# Mutating a nanobody against an Alloscardovia omnicolens antidote protein

Target, the addiction module antidote protein from Alloscardovia omnicolens: MTNEKVKLIDWNPVDYLDDEETIASYLNEAAQRENPQILLSALGDVARAYGMGKVAKSAHVNRESLYKSLSENGHPSYETVKNVLKALGFTIHIKQIETK

Starting nanobody: QVQLVESGGGLVQPGGSLRLSCAASGFTFNNYVMYWVRQAPGKGPEWLSHMNLTNGKTKYTDSVKGRFTISRDNAKNTLYLQMNSLKPDDTAVYYCVAIEMLPSGPAYWGQGTQVTVSS

Backbone model:
């Protein structure tokens, strides 16, 4: 019982992602990372905070497929990513990269 | 290697104050969220407060809001928890936890420091 004090795996980012400003900042930072899988993982974190079943329903995708798509090894279509973002209350804006 | 060392615990009377310290090493303060977590005898862990080390934003659970203040000293790589108006129910082992974000990774825990609030 006492060894449960130190559980590296039980903490979930959902305890941090509890308001829209924090979530927007998290997703935007993830989108700027060189590794594109980071955004998928971040969307998974946010979707779990909202409730994966609720997000899947709102995005019109199968719940099991959503779990797979929003993982480090996921390969969702752009349509899936767009629908998930819309279900979470977000959209995509394109900014030109500043190369100075 | 990430290392977290808590200090500043001890015995204090109800209504008293303590300041806990968490000395951090082995990582830069960017990309981490740091928490204070406590575990009272016979209870599960309670996540009290956190700070996002990138933007400085903080949050508190309702049971400590207004009594506890999380802060940091970047020059010393140290996180603090100022605990005021302590109650017997605050008796617990207090842990500092660092969690890497983007992607979310494993949590690193300190060894804990005992806080006892008793007459």
């Amino acid at each position: 019982m006492t060894n449960e004090k130190v559980k590296l795996i039980d903490w979930n980012p959902v305890d941090y992602l509890d308001d829209e400003e924090t979530i927007a900042s998290y997703l935007n930072e993830a989108a700027q990372r060189e590794n594109p899988q980071i955004l998928l993982s971040a969307l998974g974190d946010v979707a779990r905070a909202y409730g994966m079943g609720k997000v899947a329903k709102s995005a019109h995708v199968n719940r099991e497929s959503l779990y797979k798509s929003l993982s480090e090894n996921g390969h969702p279509s752009y349509e899936t990513v767009k629908n998930v973002l819309k279900a979470l209350g977000f959209t995509i804006h394109i900014k030109q990269i500043e190369t100075k | 290697q990430v290392q977290l060392v808590e200090s500043g615990g001890g015995l204090v009377q109800p209504g008293g104050s303590l300041r806990l310290s968490c000395a951090a090493s082995g990582f830069t303060f960017n990309n981490y969220v740091m928490y204070w977590v406590r575990q009272a005898p016979g209870k599960g862990p309670e996540w009290l407060s956190h700070m996002n080390l990138t933007n400085g934003k903080t949050k508190y659970t309702d049971s400590v809001k207004g009594r506890f203040t999380i802060s940091r000293d970047n020059a010393k790589n140290t996180l603090y928890l100022q605990m005021n108006s302590l109650k017997p129910d605050d008796t617990a082992v207090y842990y500092c936890v660092a969690i890497e974000m983007l992607p979310s990774g494993p949590a690193y825990w300190g060894q804990g420091t005992q806080v006892t609030v008793s007459s």

At the start, the binder's CDR3 lay against a largely hydrophobic surface formed by target W11, Y16, Y26, A30 and I38. Its CDR2 formed salt bridges with target D18, D19 and E21, and its CDR1 reached target R33. Numbering is sequential along each chain and follows no antibody scheme.

All structures and binding effects here were computed, and none was measured. Each variant was compared with the parent sequence, the best design up to that point, and its mutations were kept only where stated.

## 1. I99R

Binder I99, in CDR3, rested against target W11. Following I99R, predicted binding was reduced. The variant could not be placed reliably on the target, perhaps because a long, charged side chain was a poor substitute for a compact hydrocarbon beside the indole ring.

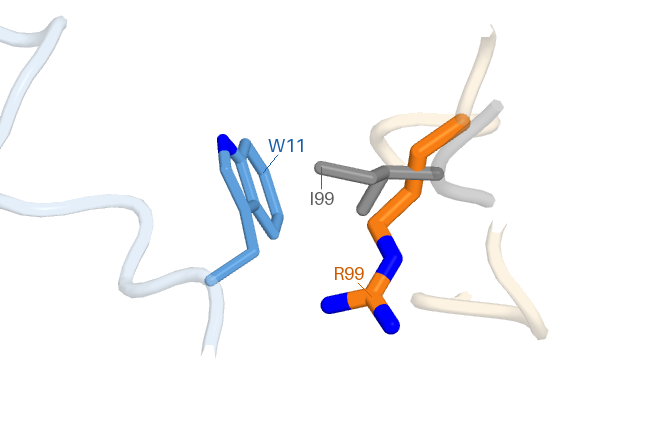
I99R beside target W11, with the old side chain gray, the new one orange and target residues blue. Each close-up shows one of several predicted models, with close polar atoms joined by dashes; some don't hold up in repeat predictions, and the text doesn't count them.

## 2. Y108N

Binder Y108, in CDR3, had no consistent contact with the target. The Y108N complex was predicted to be about as tight as that of the parent sequence. Asparagine made no lasting contact either, while binder K59 and P103 lost their packing with target D18 and I38, respectively. The aromatic ring seemed to contribute little, but Y108 was retained.

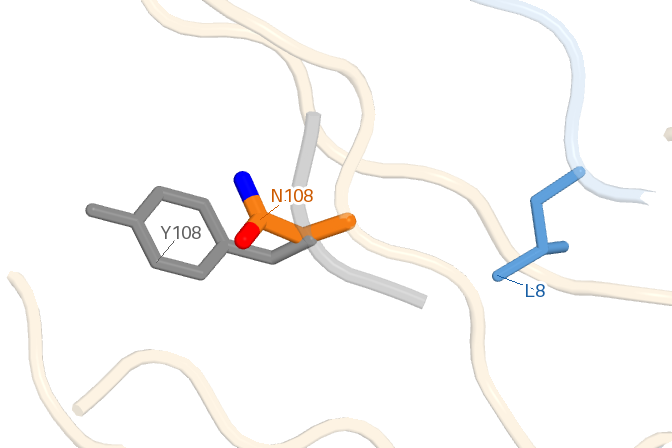
Y108N, shown with target L8.

## 3. A107P

Binder A107, in CDR3, only grazed target L8. The predicted change in binding for A107P was a decrease, and no dependable binding geometry emerged. Proline restricts the backbone and removes its amide hydrogen, so it may have disturbed the loop's shape.

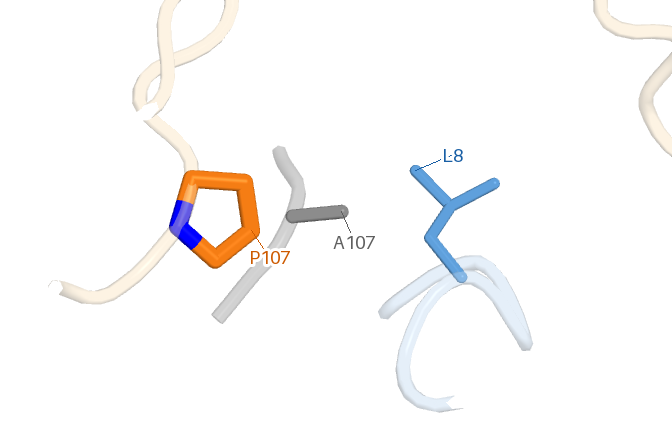
A107P near target L8.

## 4. F29T

Binder F29, in CDR1, made no regular contact with the target. All told, the F29T variant was predicted to bind much more strongly, and it became the parent sequence.

The threonine only brushed target E29, but the binder shifted. Binder N31 exchanged its hydrogen bond to target R33 for one to S25 and settled against E29. The hydrogen bond to target Y16 passed from binder N52 to Y35, and binder K57 lost its salt bridge to target E21. A phenylalanine here usually anchors CDR1 in the nanobody core, so removing it may have helped indirectly by letting the loop resettle.

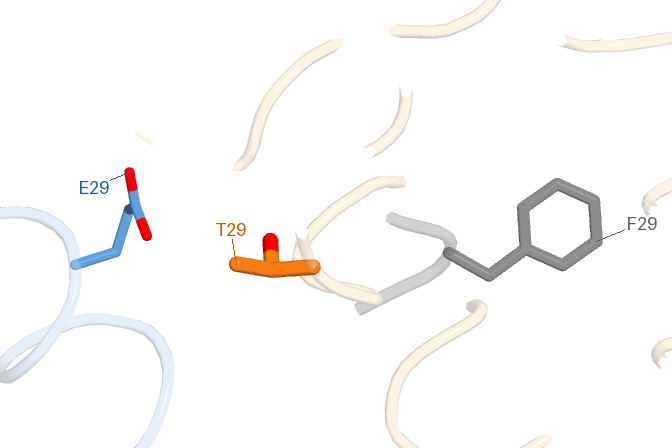
F29T and target E29, with the old binder laid onto the new pose.

## 5. A107P

In the new parent sequence, binder A107 still lay in glancing contact with target L8. The binder bearing A107P fell far short of the parent sequence in predicted binding. Its placement was again uncertain, suggesting that the shift had not made room for a proline.

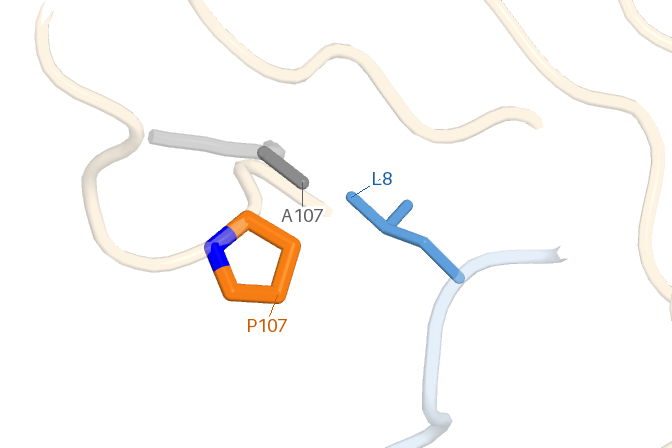
A107P alongside target L8.

## 6. L102N

Binder L102, in CDR3, leaned on target E29 and A30. In the L102N variant, the modelled interaction was greatly weakened. Asparagine merely skimmed target Y26, R33 and I38. Binder N31 lost its packing with target E29, although framework P45 gained contact with target L8. Asparagine is close to leucine in size, so the likely problem was a polar amide on a surface that favored hydrocarbon.

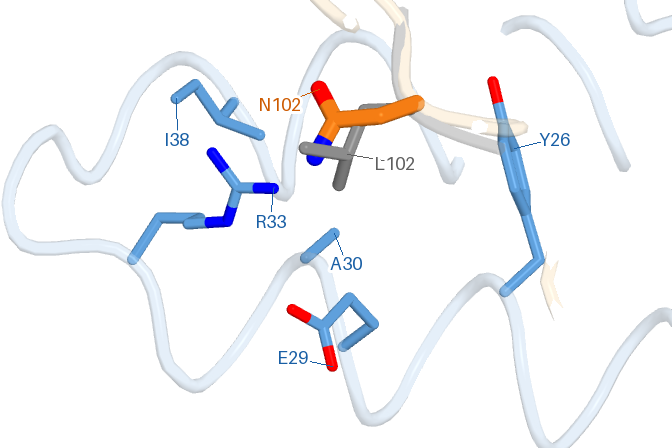
L102N among target Y26, E29, A30, R33 and I38.

## 7. L102W

The same binder leucine, against target E29 and A30, was changed to tryptophan. Following L102W, predicted binding was sharply reduced, with no trustworthy arrangement of the complex. Hydrophobicity alone was apparently insufficient, and the rigid indole may have been too large.

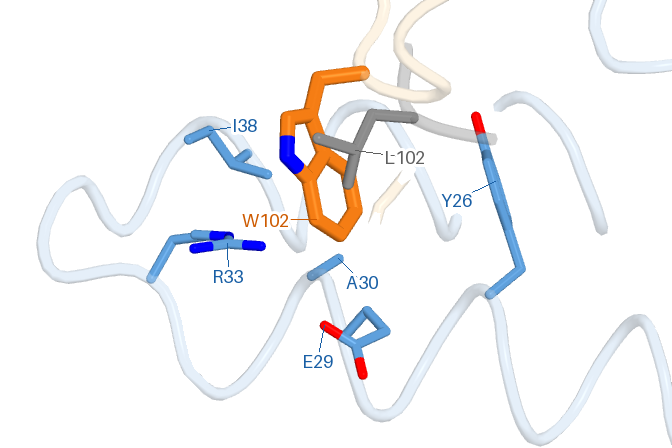
L102W with target Y26, E29, A30, R33 and I38.

## 8. M101L

Binder M101, in CDR3, sat among target W11, Y16 and Y26. The M101L complex was predicted to be tighter, and this variant became the parent sequence. Leucine kept the same aromatic partners, while binder T54 gained a hydrogen bond to target T22 and lost contact with E21. A branched, less flexible side chain plausibly filled the aromatic pocket at a smaller cost in lost motion.

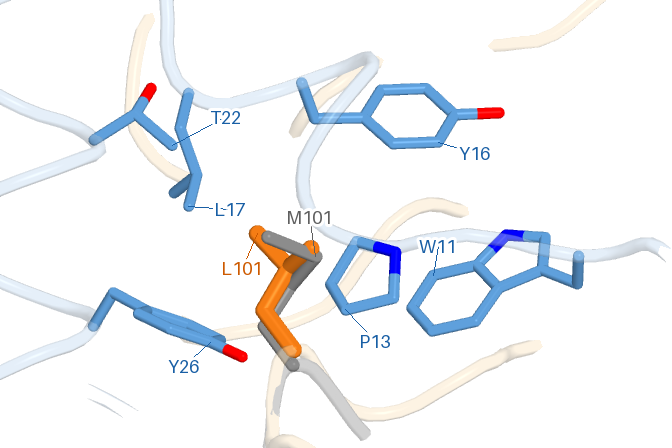
M101L surrounded by target W11, P13, Y16, L17, T22 and Y26.

## 9. A107P

Binder A107, still at the fringe of target L8, was changed to proline in the background containing L101. The computed effect on binding was a large decrease, and the complex had no reliable geometry. The same direction of change in each background pointed to a backbone requirement, since the slight side-chain contact explained little.

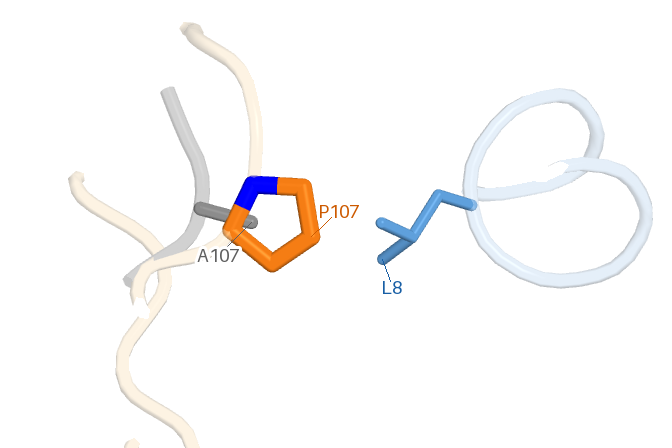
A107P and target L8, with the variant laid onto the earlier design's pose.

## 10. N55H + P103M

Binder N55, in CDR2, hydrogen-bonded to target D19 and T22, while binder P103, in CDR3, nestled against target Y26, S41 and A42. All told, the N55H + P103M variant was predicted to bind far more weakly. It found no convincing position on the target. Histidine may have spoiled the hydrogen bonds, or methionine may have loosened the loop, but the effects could not be separated.

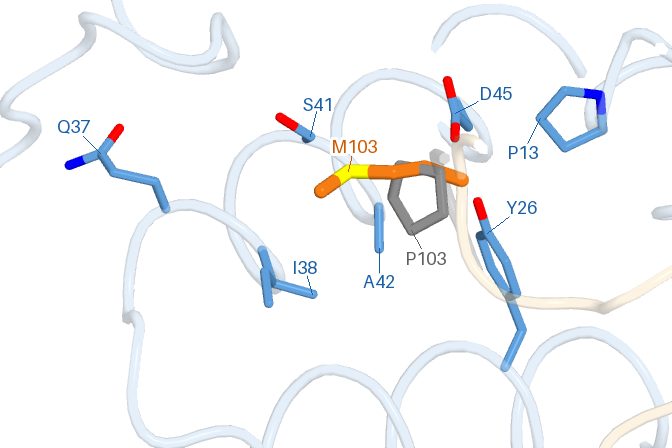
P103M with target residues including Y26, I38, S41 and A42.

## 11. L101G

Binder L101 occupied the pocket formed by target W11, Y16 and Y26. The binder bearing L101G greatly underperformed the parent sequence in predicted binding and could not be positioned with confidence. Glycine presumably left the pocket empty and made CDR3 more flexible.

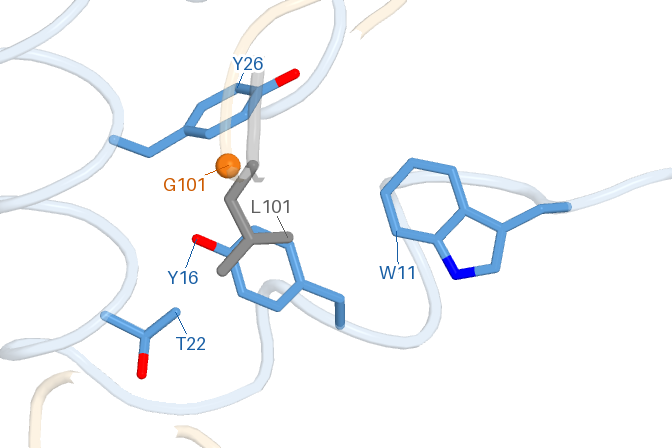
L101G with target W11, Y16, T22 and Y26.

## 12. T29V + N55S

In the parent sequence, binder T29 rested on target E29, and binder N55 hydrogen-bonded to target D19 and T22. In the T29V + N55S variant, the predicted interaction was much weakened.

Neither new residue held a contact, and the binder shifted. Binder N31 lost target S25 and E29, and the hydrogen bond to target Y16 returned from binder Y35 to N52. Binder K59 regained salt bridges to target D18 and D19. This partly resembled the starting arrangement, and either the missing threonine hydroxyl or serine's shorter reach could have been responsible.

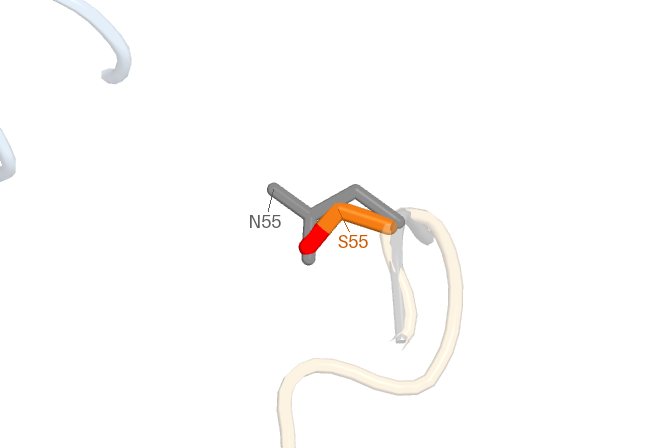
N55S, with the old binder laid onto the new pose and no target residue close enough to draw.

## 13. N31Q + P103V

Binder N31, in CDR1, hydrogen-bonded to target S25 and touched E29, while binder P103 met target Y26, S41 and A42. Following N31Q + P103V, predicted binding dropped steeply, and the binding mode was unresolved. Glutamine's extra length could have misplaced the amide, and valine lacked proline's backbone constraint. Either might account for the loss.

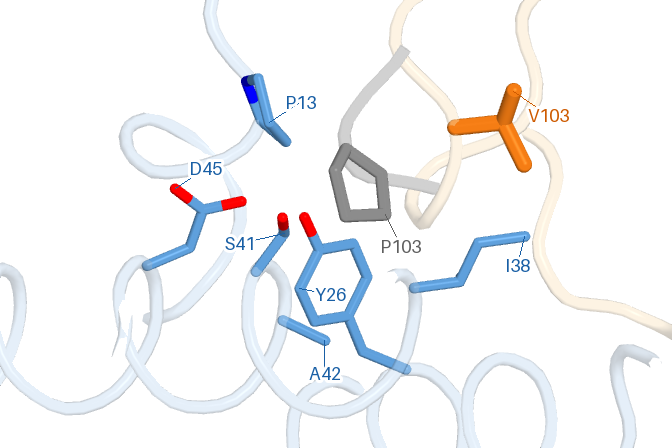
P103V near target Y26, I38, S41 and A42, with the variant laid onto the earlier design's pose.

## 14. Y35P + P103V

Binder Y35, in CDR1, hydrogen-bonded to target W11 and Y16, and binder P103 lay against target Y26, S41 and A42. The Y35P + P103V complex was predicted to be far less tight than that of the parent sequence. No credible placement was found. Proline at 35 removed the hydroxyl and probably strained a β-strand, so the loss could not be assigned to P103V.

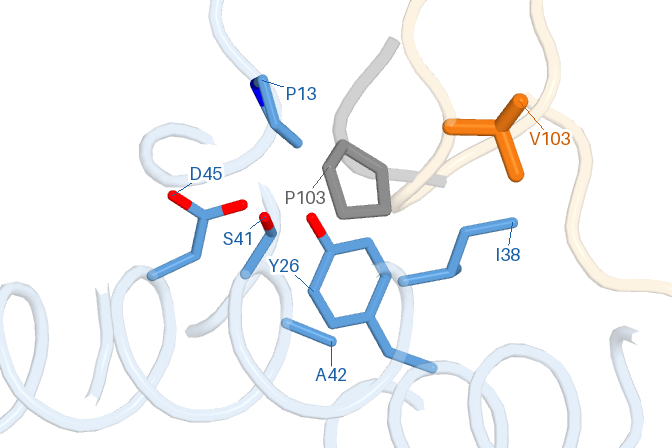
P103V beside target Y26, I38, S41 and A42, with the variant superposed on the earlier design's pose.

## 15. V33T + L102Y

Binder V33, in CDR1, touched target Y16, and binder L102 touched target E29 and A30. For V33T + L102Y, the predicted result was a large fall in binding, without a well-defined complex. Tyrosine may have been too bulky, as suspected for tryptophan, but threonine also added polarity beside target Y16.

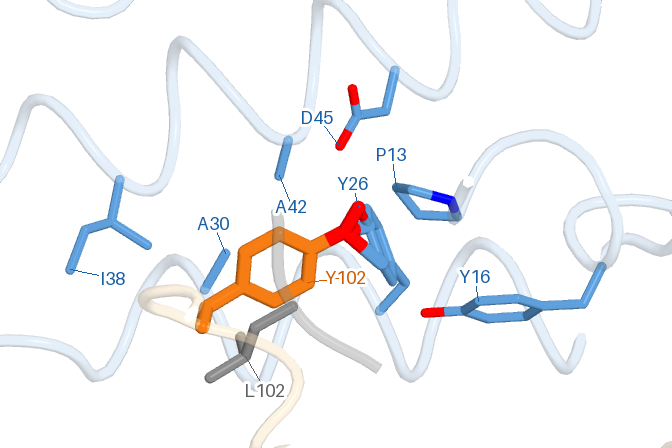
L102Y with target residues including Y16, Y26, A30 and I38.

## 16. T29S + E100D

Binder T29 contacted target E29, and binder E100, in CDR3, formed a salt bridge with target R33. All told, the T29S + E100D variant was predicted to bind much more weakly. Serine only grazed target E29, aspartate held no contact, and binder Y35 lost its hydrogen bond to target W11. Aspartate kept the charge but was probably too short to reach the arginine, though the loss of threonine's methyl group may also have mattered.

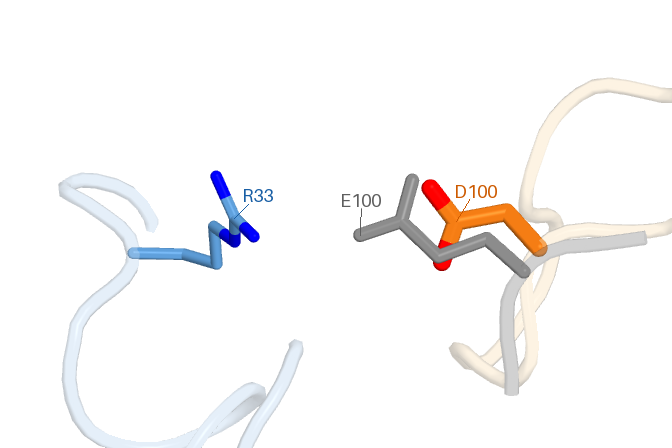
E100D and target R33.

## 17. I99N + L101Y

Binder I99 lay against target W11, and binder L101 against target W11, Y16 and Y26. The binder bearing I99N + L101Y fell well below the parent sequence in predicted binding, by a large margin.

Asparagine still touched target W11, whereas tyrosine exchanged W11 for P13 while keeping Y16 and Y26. The binder shifted, its K57 and K59 gaining salt bridges to target D19 and D18, while its N31 and N52 lost hydrogen bonds to target S25 and T22. The larger ring may have displaced the loop, although the added polarity at 99 could have contributed.

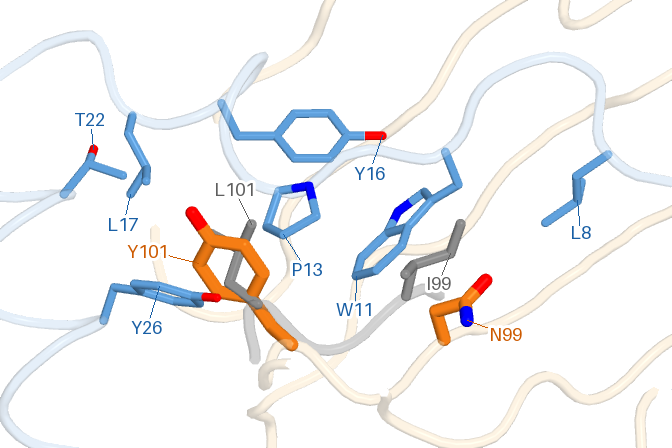
I99N + L101Y with target residues including W11, P13, Y16 and Y26.

## 18. T54I + P106R

Binder T54, in CDR2, hydrogen-bonded to target T22 and touched T22 and S25, while binder P106, in CDR3, had no stable contact. In the T54I + P106R variant, the predicted interaction was strengthened, and both mutations entered the parent sequence.

Isoleucine gave up the hydrogen bond but spread across target E21, T22 and S25, and arginine found no steady partner. Binder N31 added a hydrogen bond to the backbone of target S25, and binder L102 reached target R33, while binder T29 and W47 lost contact with target E29 and L8. Broader packing at 54 was a plausible explanation, but an indirect effect of P106R could not be excluded.

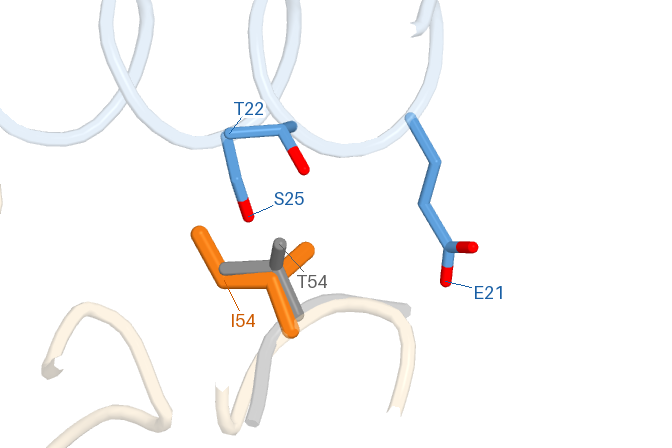
T54I against target E21, T22 and S25.

## 19. E100Q + L102V

Binder E100 paired with target R33, and binder L102 now touched target E29, A30, R33 and I38. Following E100Q + L102V, predicted binding was greatly reduced. Neutral glutamine only brushed target W11, E29 and R33, and valine retained only E29. Binder N31 lost its hold on target S25, although binder Y35 gained packing with target W11. The lost charge and the shorter hydrophobic side chain could each have contributed.

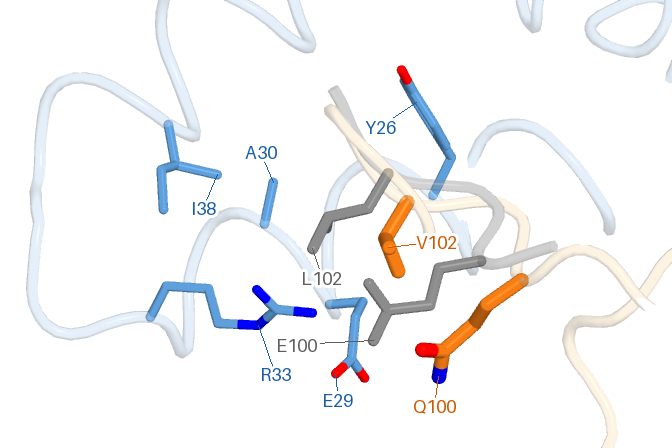
E100Q + L102V with target Y26, E29, A30, R33 and I38.

## What the predictions favored at this site

The best design carried F29T + T54I + M101L + P106R. It had a confidently modelled interface and was predicted to bind far more strongly than the starting nanobody.

Final sequence: QVQLVESGGGLVQPGGSLRLSCAASGFTTNNYVMYWVRQAPGKGPEWLSHMNLINGKTKYTDSVKGRFTISRDNAKNTLYLQMNSLKPDDTAVYYCVAIELLPSGRAYWGQGTQVTVSS

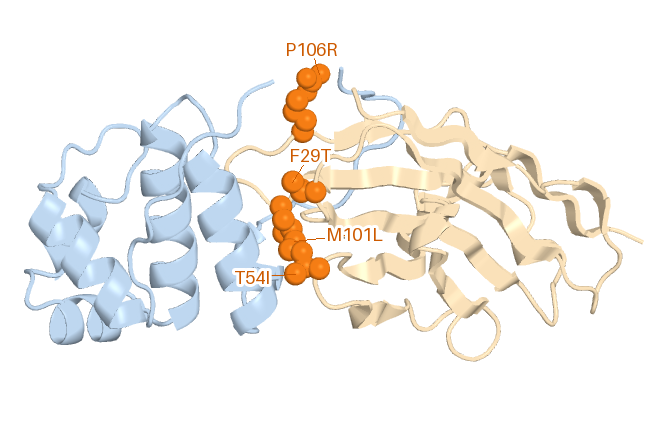
The final complex, with the target pale blue, the binder pale orange and side chains that differ from the start as orange spheres.

The predictions favored medium-sized hydrophobic side chains in CDR3: binder I99 against target W11, L101 among target W11, Y16 and Y26, and L102 across target E29, A30, R33 and I38. Binder P103 completed this surface against target Y26, I38, S41 and A42, though it was never mutated alone.

Around that core, the favored design placed polar groups with the appropriate reach: binder E100 to target R33, N31 to target S25, Y35 to target W11 and Y16, N52 to target T22, and N55 to target D19 and T22. Binder I54 covered the helix at target E21, T22 and S25. Support for these choices came from contacts and paired mutations, whereas threonine in place of binder F29 gave a large predicted gain by itself.

The predictions argued against arginine at binder position 99, glycine at 101, polar or bulky aromatic side chains at 102, and proline at 107. Salt bridges from binder K57 and K59 to the target's acidic patch did not rescue the variants that gained them. The models instead favored a close hydrophobic fit bordered by well-placed hydrogen bonds.